Student: How does a binder get a grip on a mostly helical surface where exposed nonpolar side chains lie among serines, acids and arginines? Covering the oily parts means meeting polar neighbours that are already well solvated. That is the problem at this site on the regulatory protein RecX from Parolsenella.

The target sequence, possibly one domain of the protein, is: MRTLSDECAWSKLVDLVSRRDYSQKEAAGRLVREGFSRDCASRAVERGVASRVVNDARFAEYFVRAKVSAGWGPMRIERELSRRGVPIEDVPGWPDEFFGDEGPTQRARELIERKPVPRENAYPKLVRFLVSRGFSLSVAKDVVSERLARDGDT

The starting minibinder, 85 residues long, is: MSKKEKEDLELYEDFVVFLLDFLRTHGRKQKKPIKKLLEVPVEDGKALKKAMKKLYEKLSKSKGFRDMMEANPDLKKRVEDYIKE

Modelled complex:
């Protein structure tokens, strides 16, 4: 038998997923933040999984593609997906299918090319920018060194 | 659960995924009627069929819905057969 709180949680879950996919963990967390008990949120999410309204594999595909498009590097994407309850090992074709033939390093080059070079402390500022986007330190160092060497030559 | 009941549940699930895609692309105005379908207990086959028929007829007035259903002809046939039973 479903309670009034269960039906309210269900209605809220449908509102959430009408805008985008959610993972099970993210959906439950959002319902708790809306004031539903953990048990009520869990029952609503279980109902969502049974009806395919919630599906972690579908969420993960959406999330990864959206964040690559937003300029996130692989390390940040993996961390934030895991925080939402989906390990990156469950994403088929990661990372190659998502970053194209040239991979994350070329994406980092594209991002740094649009960045103005700071007047002071350019190397550490640009490295920090790429690392904060989720690129590895080694990729960030290589890409920034390339960028600054070109500017120094001209 | 009978073979028929399993097939009806699978149809419902496939239609729900389709309806979420419809909401996100063409039919944001139709959230309330879609939520009403999702509130029907799937164990109540008579209530579910009645609700699916009502929703299908309502949404078929939308060009966006018709276009998406035409792009999914197997689902379209399954839904139409189900609501006519």
């Amino acid at each position: 038998m479903r309670t009034l709180s269960d039906e309210c949680a269900w209605s809220k879950l449908v509102d959430l997923v009408s805008r985008r996919d959610y993972s099970q963990k993210e959906a439950a967390g959002r319902l708790v933040r809306e004031g539903f008990s953990r048990d009520c949120a869990s029952r609503a999410v279980e109902r969502g999984v049974a009806s395919r309204v919630v599906n972690d594999a579908r969420f993960a595909e959406y999330f990864v593609r959206a964040k690559v498009s937003a300029g996130w590097g692989p390390m940040r994407i993996e961390r934030e997906l895991s925080r939402r309850g989906v390990p990156i090992e469950d994403v088929p074709g990661w990372p190659d299918e998502f970053f194209g033939d040239e991979g994350p390093t070329q994406r980092a080059r594209e991002l740094i090319e649009r960045k103005p070079v700071p007047r002071e402390n350019a190397y550490p500022k640009l490295v920090r920018f790429l690392v904060s986007r989720g690129f590895s330190l080694s990729v960030a160092k290589d890409v920034v060194s390339e960028r600054l060497a070109r500017d120094g030559d001209t | 659960m009978s073979k028929k009941e399993k097939e009806d549940l699978e149809l419902y699930e496939d239609f729900v995924v389709f309806l979420l895609d419809f909401l996100r692309t063409h039919g944001r105005k139709q959230k309330k009627p879609i939520k009403k379908l999702l509130e029907v207990p799937v164990e109540d086959g008579k209530a579910l069929k009645k609700a699916m028929k009502k929703l299908y007829e309502k949404l078929s007035k939308s060009k966006g819905f018709r276009d998406m259903m035409e792009a999914n002809p197997d689902l379209k046939k399954r839904v139409e057969d189900y609501i006519k039973e």

Tutor: We can compare each variant with the parent, meaning the best design up to that point. None of these binders has been made or assayed, so structures and outcomes alike are predictions.

Student: What does Leu20Asp do, in the binder's first helix?

Tutor: It is expected to hurt badly. Leu20 rests against the target's Val53, whereas the aspartate variant cannot be placed on the target with confidence. A likely reason is that a carboxylate beside valine gives up water and gets no polar partner in return. The starting design remains the parent.

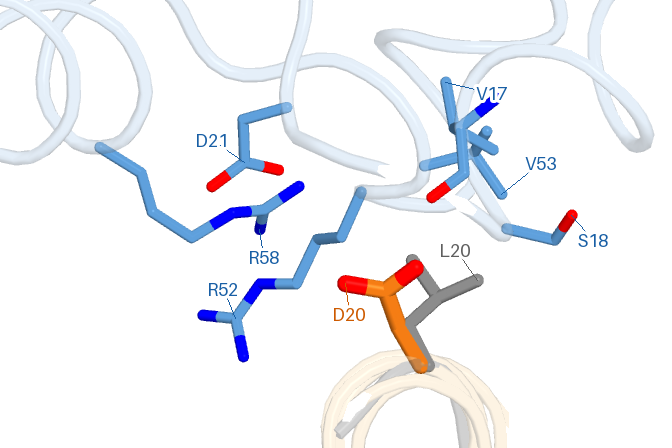
Leu20Asp is laid onto the parent's pose near target Val17, Val53 and Arg58, with the old side chain gray, the new one orange and target residues blue. Each close-up shows one of several predicted models, with close polar atoms joined by dashes; the text goes by what most predictions agree on, which may be fewer bonds.

Student: And Lys35Gln, in the second helix?

Tutor: Predicted affinity is higher, making this the new parent. Lys35 touches the target's Ser11 and Val14, with a hydrogen bond to Ser11 and a salt bridge to Asp15. Glutamine keeps only the Val14 contact, so the local changes don't explain the gain. Elsewhere, binder Tyr12 engages target Ser51 and Arg52, while binder Asp14 and Val17 let go of Arg52. That rearrangement may contribute.

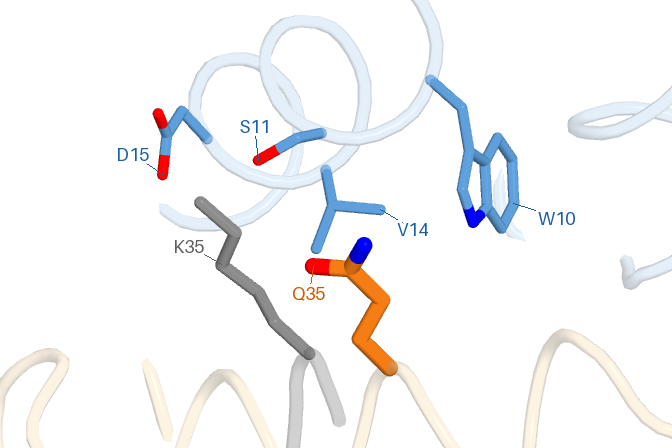
Lys35Gln is shown with target Trp10, Ser11, Val14 and Asp15.

Student: What about Glu39Trp, one turn along?

Tutor: This variant is predicted to bind more weakly, so Glu39 stays. The glutamate lies against the target's Trp10 and hydrogen-bonds to it, despite the like charge of target Glu7 nearby. Tryptophan touches target Arg2, Trp10 and Arg47 and adds a backbone hydrogen bond with Arg47, but loses the bond to Trp10. Broader contact seems a poor trade for that polar pairing.

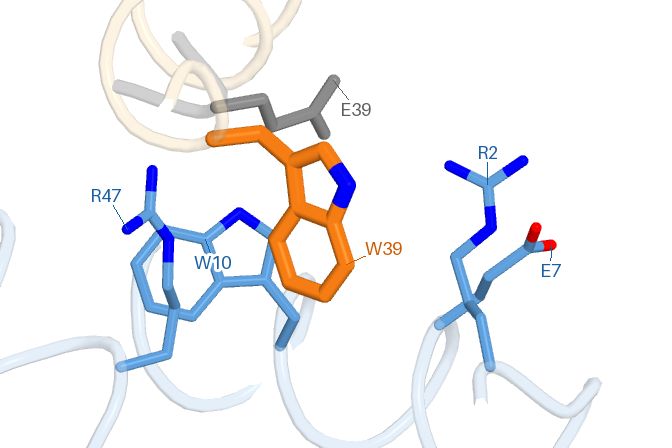
Glu39Trp is shown with target Arg2, Glu7, Trp10 and Arg47.

Student: How do Thr25Lys and Leu38Phe fare together?

Tutor: The pair is expected to help, and both edits enter the parent. Position 25, in the first helix, has no lasting contact with the target before or after. In the second helix, Leu38 touches target Trp10, Ser51 and Val53, while Phe38 touches Trp10, Val14 and Val53. The ring plausibly fills this nonpolar patch better, though the effects of the two edits can't be separated.

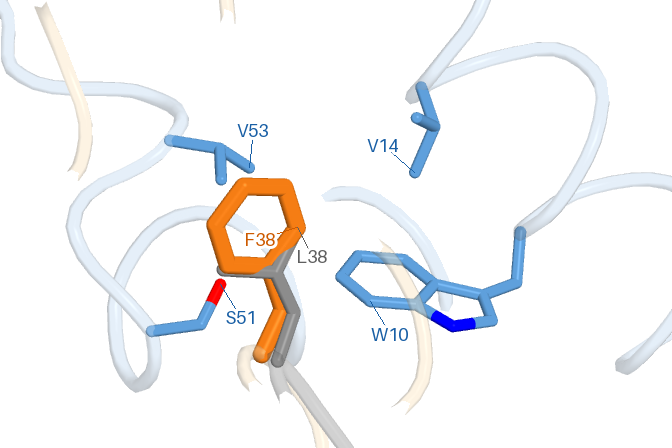
Leu38Phe is shown among target Trp10, Val14, Ser51 and Val53.

Student: What happens with Phe38Val?

Tutor: Predicted affinity is much lower, and the parent keeps Phe38. Valine still meets the target's Trp10 and Val53 but no longer reaches Val14. Binder Lys31 also loses its hold on target Ser11 and Val14, although binder Arg24 gains contacts. The short, branched side chain probably leaves the patch underfilled.

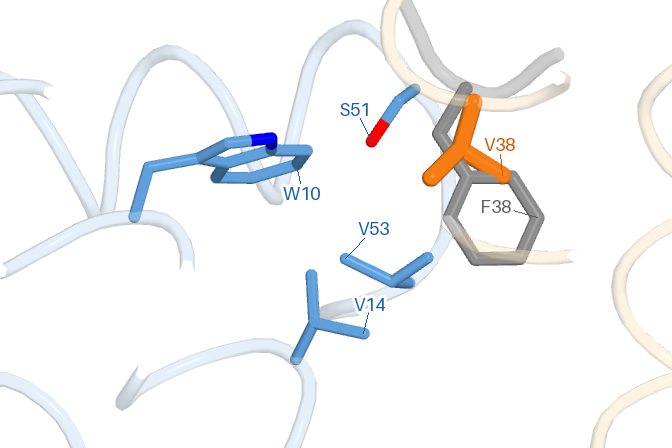
Phe38Val is shown among target Trp10, Val14, Ser51 and Val53.

Student: And Gln35Ile combined with Glu39Val?

Tutor: Together they are expected to hurt a great deal, so neither is kept. Ile35 touches the target's Trp10 and Val14, just as Gln35 does in this parent. Val39 touches target Trp10 and Arg47, but its side chain cannot hydrogen-bond, and binder Phe38 slips off Val14. The lost bond to Trp10 is a suspect, though this variant alone can't assign blame.

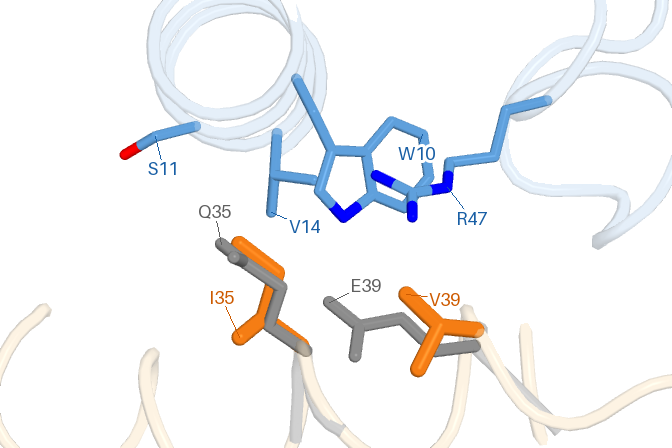
Gln35Ile and Glu39Val are shown with target Trp10, Ser11, Val14 and Arg47.

Student: What does Phe38Ala do?

Tutor: It is predicted to bind far more weakly, and Phe38 stays. Of the target's Trp10, Val14 and Val53, alanine reaches only Trp10. Binder Lys31 again loses its hydrogen bonds to target Ser11, and new contacts from binder Arg24 and Arg28 don't compensate. Taken with valine, this suggests that position 38 needs enough bulk to span the patch.

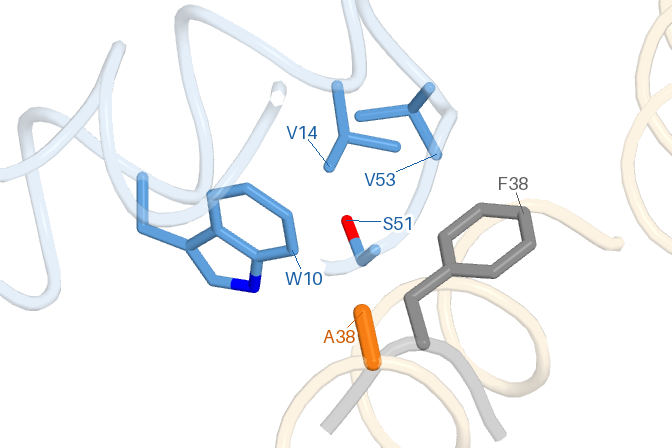
Phe38Ala is shown among target Trp10, Val14, Ser51 and Val53.

Student: How about Glu13Gln in the first helix, with Arg28Ile in the loop after it?

Tutor: Predicted affinity is lower, so the parent stands. Gln13 still touches the target's Arg52 and gains a hydrogen bond to the Ala50 backbone, but lacks glutamate's salt bridge to Arg52. Arg28 hydrogen-bonds to target Ser18, close to the like-charged Arg19, while Ile28 makes no stable contact. Binder Leu9 and Tyr12 lose contacts too, as Arg24 gains some. Either edit could be responsible.

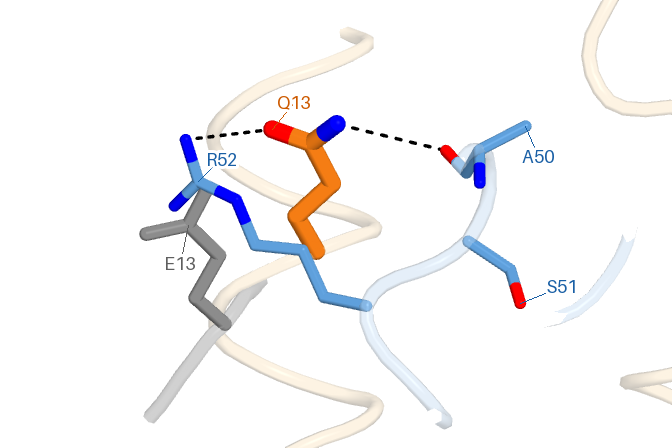
Glu13Gln is shown beside target Ala50, Ser51 and Arg52.

Student: What does Gln35Ile do by itself?

Tutor: Predicted affinity is about the same, and Gln35 is retained. Isoleucine keeps glutamine's contact with the target's Val14, though not with Trp10. Since this edit is tolerated on the same parent, the large loss from Gln35Ile with Glu39Val points to Glu39Val, at least in that combination.

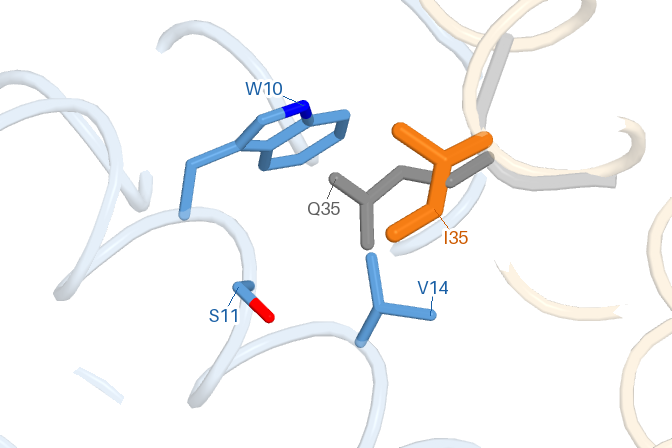
Gln35Ile is shown beside target Trp10, Ser11 and Val14.

Student: And Gln35Val with Glu39Phe?

Tutor: That variant is predicted to bind much more weakly and is set aside. Val35 keeps the target's Val14 but loses Trp10. Phe39 lies against target Trp10 and Arg47 without glutamate's hydrogen bond, and binder Leu20 and Leu23 come away from target Ser18. The edits aren't separated, but once more a loss accompanies the removal of a hydrogen-bond acceptor from side chain 39.

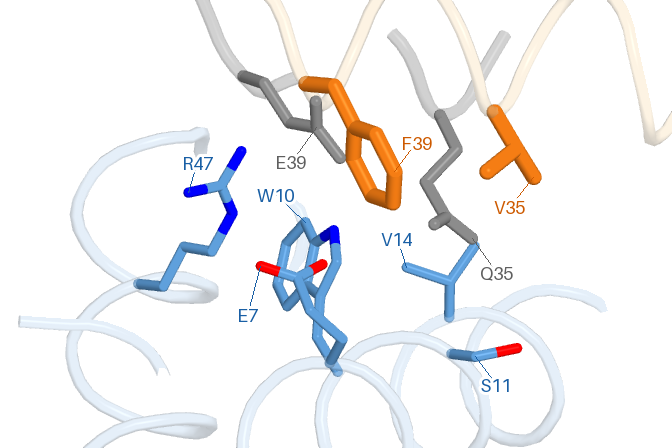
Gln35Val and Glu39Phe are shown with target Glu7, Trp10, Val14 and Arg47.

Student: What comes of Glu13Asp?

Tutor: It is expected to hurt, so Glu13 stays. Both acids touch the target's Arg52 and form a salt bridge with it, which leaves the result unexplained locally. Binder Leu20 does lose contact with target Val53, so perhaps the helix shifts to let the shorter acid keep its partner.

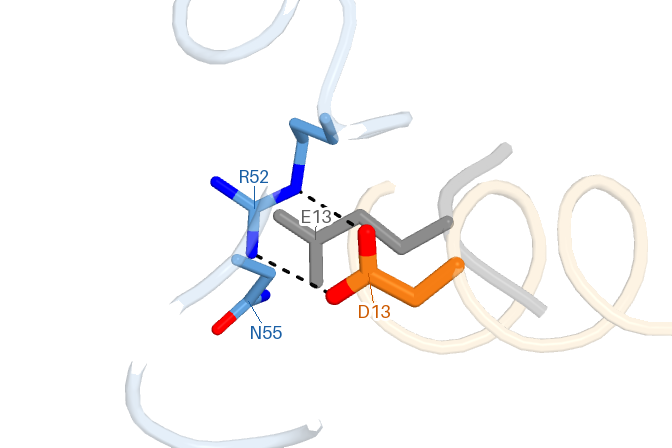
Glu13Asp is shown beside target Arg52 and Asn55.

Student: What about Lys31Leu, in the second helix?

Tutor: This variant is predicted to bind more tightly and becomes the parent. Lys31 hydrogen-bonds to the target's Ser11, touches Val14 and forms a salt bridge with Asp15. Leucine only grazes target Val14, Asp15 and Ser18, so its own contacts don't explain the gain. The benefit may lie elsewhere: binder Glu13 adds a hydrogen bond to target Asn55 and a salt bridge to Arg58, and binder Arg24 bonds to the backbone of target Val17.

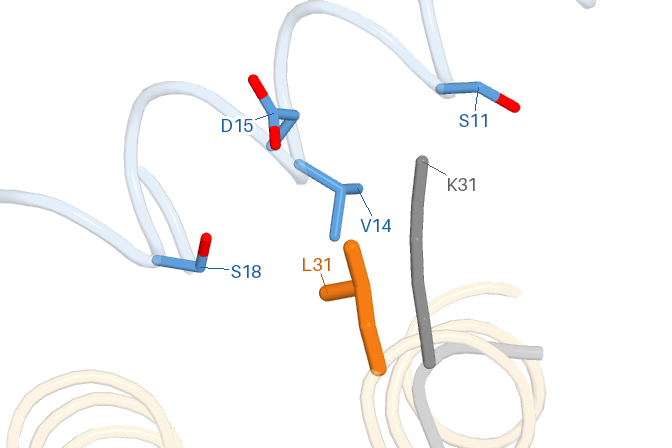
Lys31Leu is shown with target Ser11, Val14, Asp15 and Ser18.

Student: How does Tyr12Leu do when paired with Val42Leu?

Tutor: Predicted affinity is far lower, and neither edit is carried forward. Tyr12, in the first helix, lies against the target's Ser51 and Arg52 and hydrogen-bonds to the Ser51 backbone. Leu12 holds no lasting contact. In its loop, position 42 only brushes target Ala50 as valine, and Ala50 and Arg52 as leucine. Losing the tyrosine is the likelier cause, though it isn't isolated.

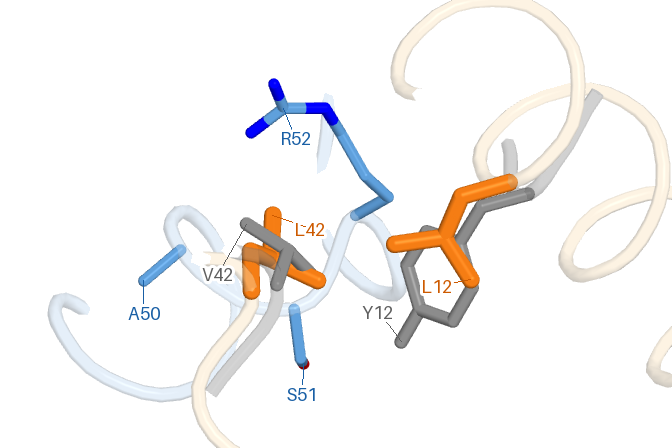
Tyr12Leu and Val42Leu are shown with target Ala50, Ser51 and Arg52.

Student: And Glu13Ser?

Tutor: It is expected to make little difference, and the parent keeps Glu13. Serine trades salt bridges with the target's Arg52 and Arg58, and the bond to Asn55, for a hydrogen bond to Arg52. Binder Val16 also picks up Arg52 as Leu9 leaves it. A charge at 13 therefore seems dispensable in this parent, which cautions against crediting the Lys31Leu gain to the new salt bridge.

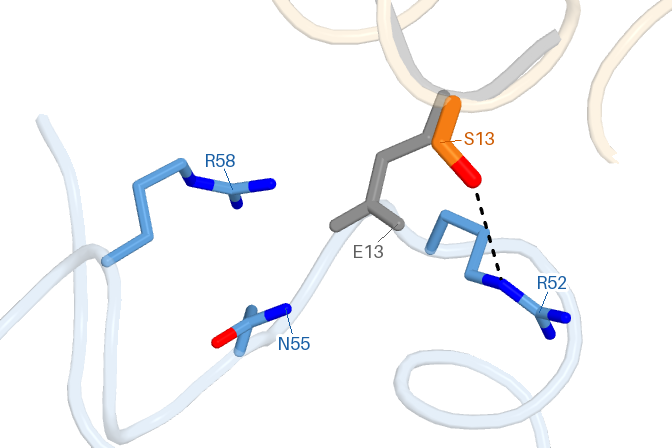
Glu13Ser is shown beside target Arg52, Asn55 and Arg58.

Student: What does Gln35Arg do?

Tutor: The variant is predicted to bind about as tightly as the parent, which stays. Here both glutamine and arginine hydrogen-bond to the target's Ser11 and touch Val14. Arginine also leans on Ser11, but its charge finds no salt bridge, so the two appear to do much the same job.

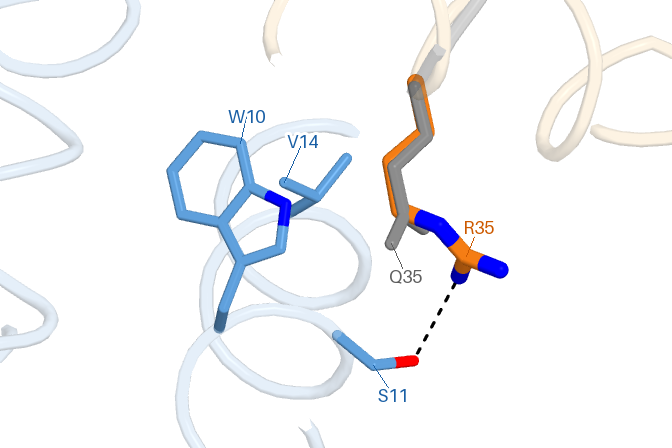
Gln35Arg is shown beside target Trp10, Ser11 and Val14.

Student: How about Glu39Asp?

Tutor: Predicted affinity is essentially unchanged, and Glu39 stays. Aspartate no longer rests against the target's Trp10 but keeps the hydrogen bond to it. It also avoids target Glu7 and forms a salt bridge with Arg47. Compared with tryptophan, valine and phenylalanine, this supports the idea that position 39 should accept a hydrogen bond from the indole NH.

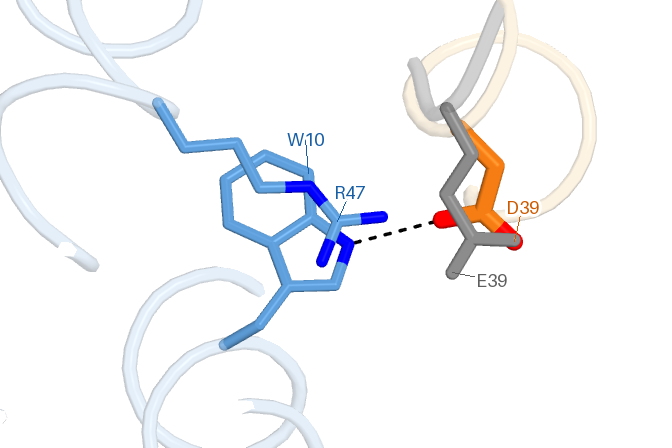
Glu39Asp is shown beside target Trp10 and Arg47.

Student: And Gln35Lys with Val42Ile?

Tutor: The pair is expected neither to help nor to hurt, so the parent stands. Like glutamine, Lys35 bonds to the target's Ser11 and touches Val14. Ile42 skims target Ala50, as valine does, and Arg52 too. Replacing Lys35 is favorable in the starting design, perhaps because Lys31 adds a second positive charge one turn away, but the edit at 42 clouds that comparison.

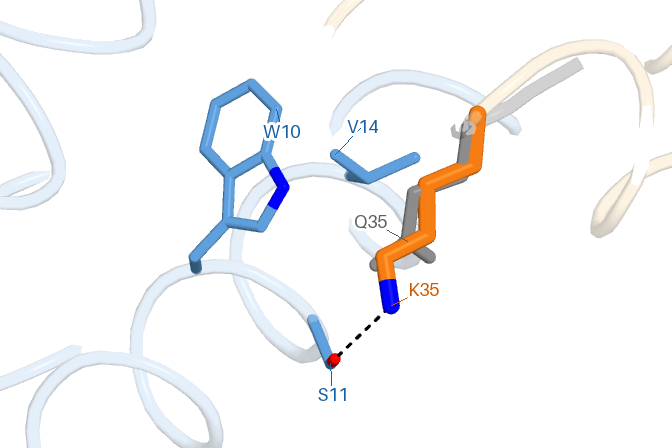
Gln35Lys is shown beside target Trp10, Ser11 and Val14.

Student: Which design comes out best overall?

Tutor: The one carrying Thr25Lys, Lys31Leu, Lys35Gln and Leu38Phe. It is predicted to bind far more tightly than the start, and its interface is modelled with confidence.

Its sequence is: MSKKEKEDLELYEDFVVFLLDFLRKHGRKQLKPIQKLFEVPVEDGKALKKAMKKLYEKLSKSKGFRDMMEANPDLKKRVEDYIKE

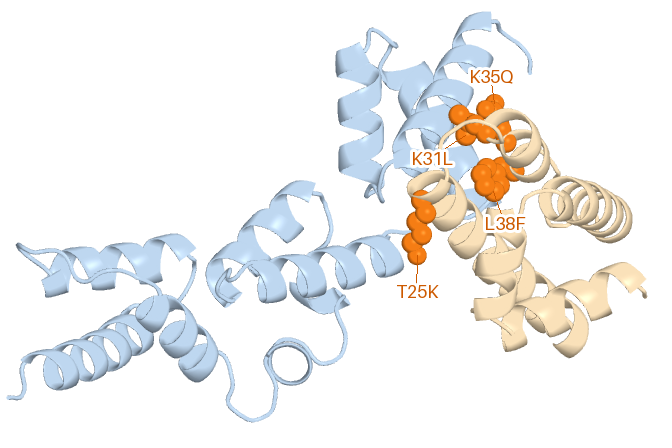
The final complex is shown with the target pale blue, the binder pale orange and the side chains that differ from the start as orange spheres.

Student: So what does this target want from a binder?

Tutor: The predictions favor a well-filled nonpolar center, with Phe38 spanning the target's Trp10, Val14 and Val53, and Leu20 against target Val17 and Val53. Beside it they favor glutamate or aspartate at 39 to hydrogen-bond with target Trp10, and probably Tyr12 against target Ser51 and Arg52. Binder Leu23, Arg24 and Arg28 cover the stretch around target Ser18 and Arg19, though their individual worth is unknown.

The rim of the interface allows more choice. Binder position 31 does better with leucine than lysine, despite losing a salt bridge. Position 35 tolerates glutamine, isoleucine or arginine, each touching target Val14, and position 13 accepts glutamate or serine. The models argue against aspartate at 20 or 13, small side chains at 38, nonpolar or aromatic ones at 39, and possibly lysines at both 31 and 35.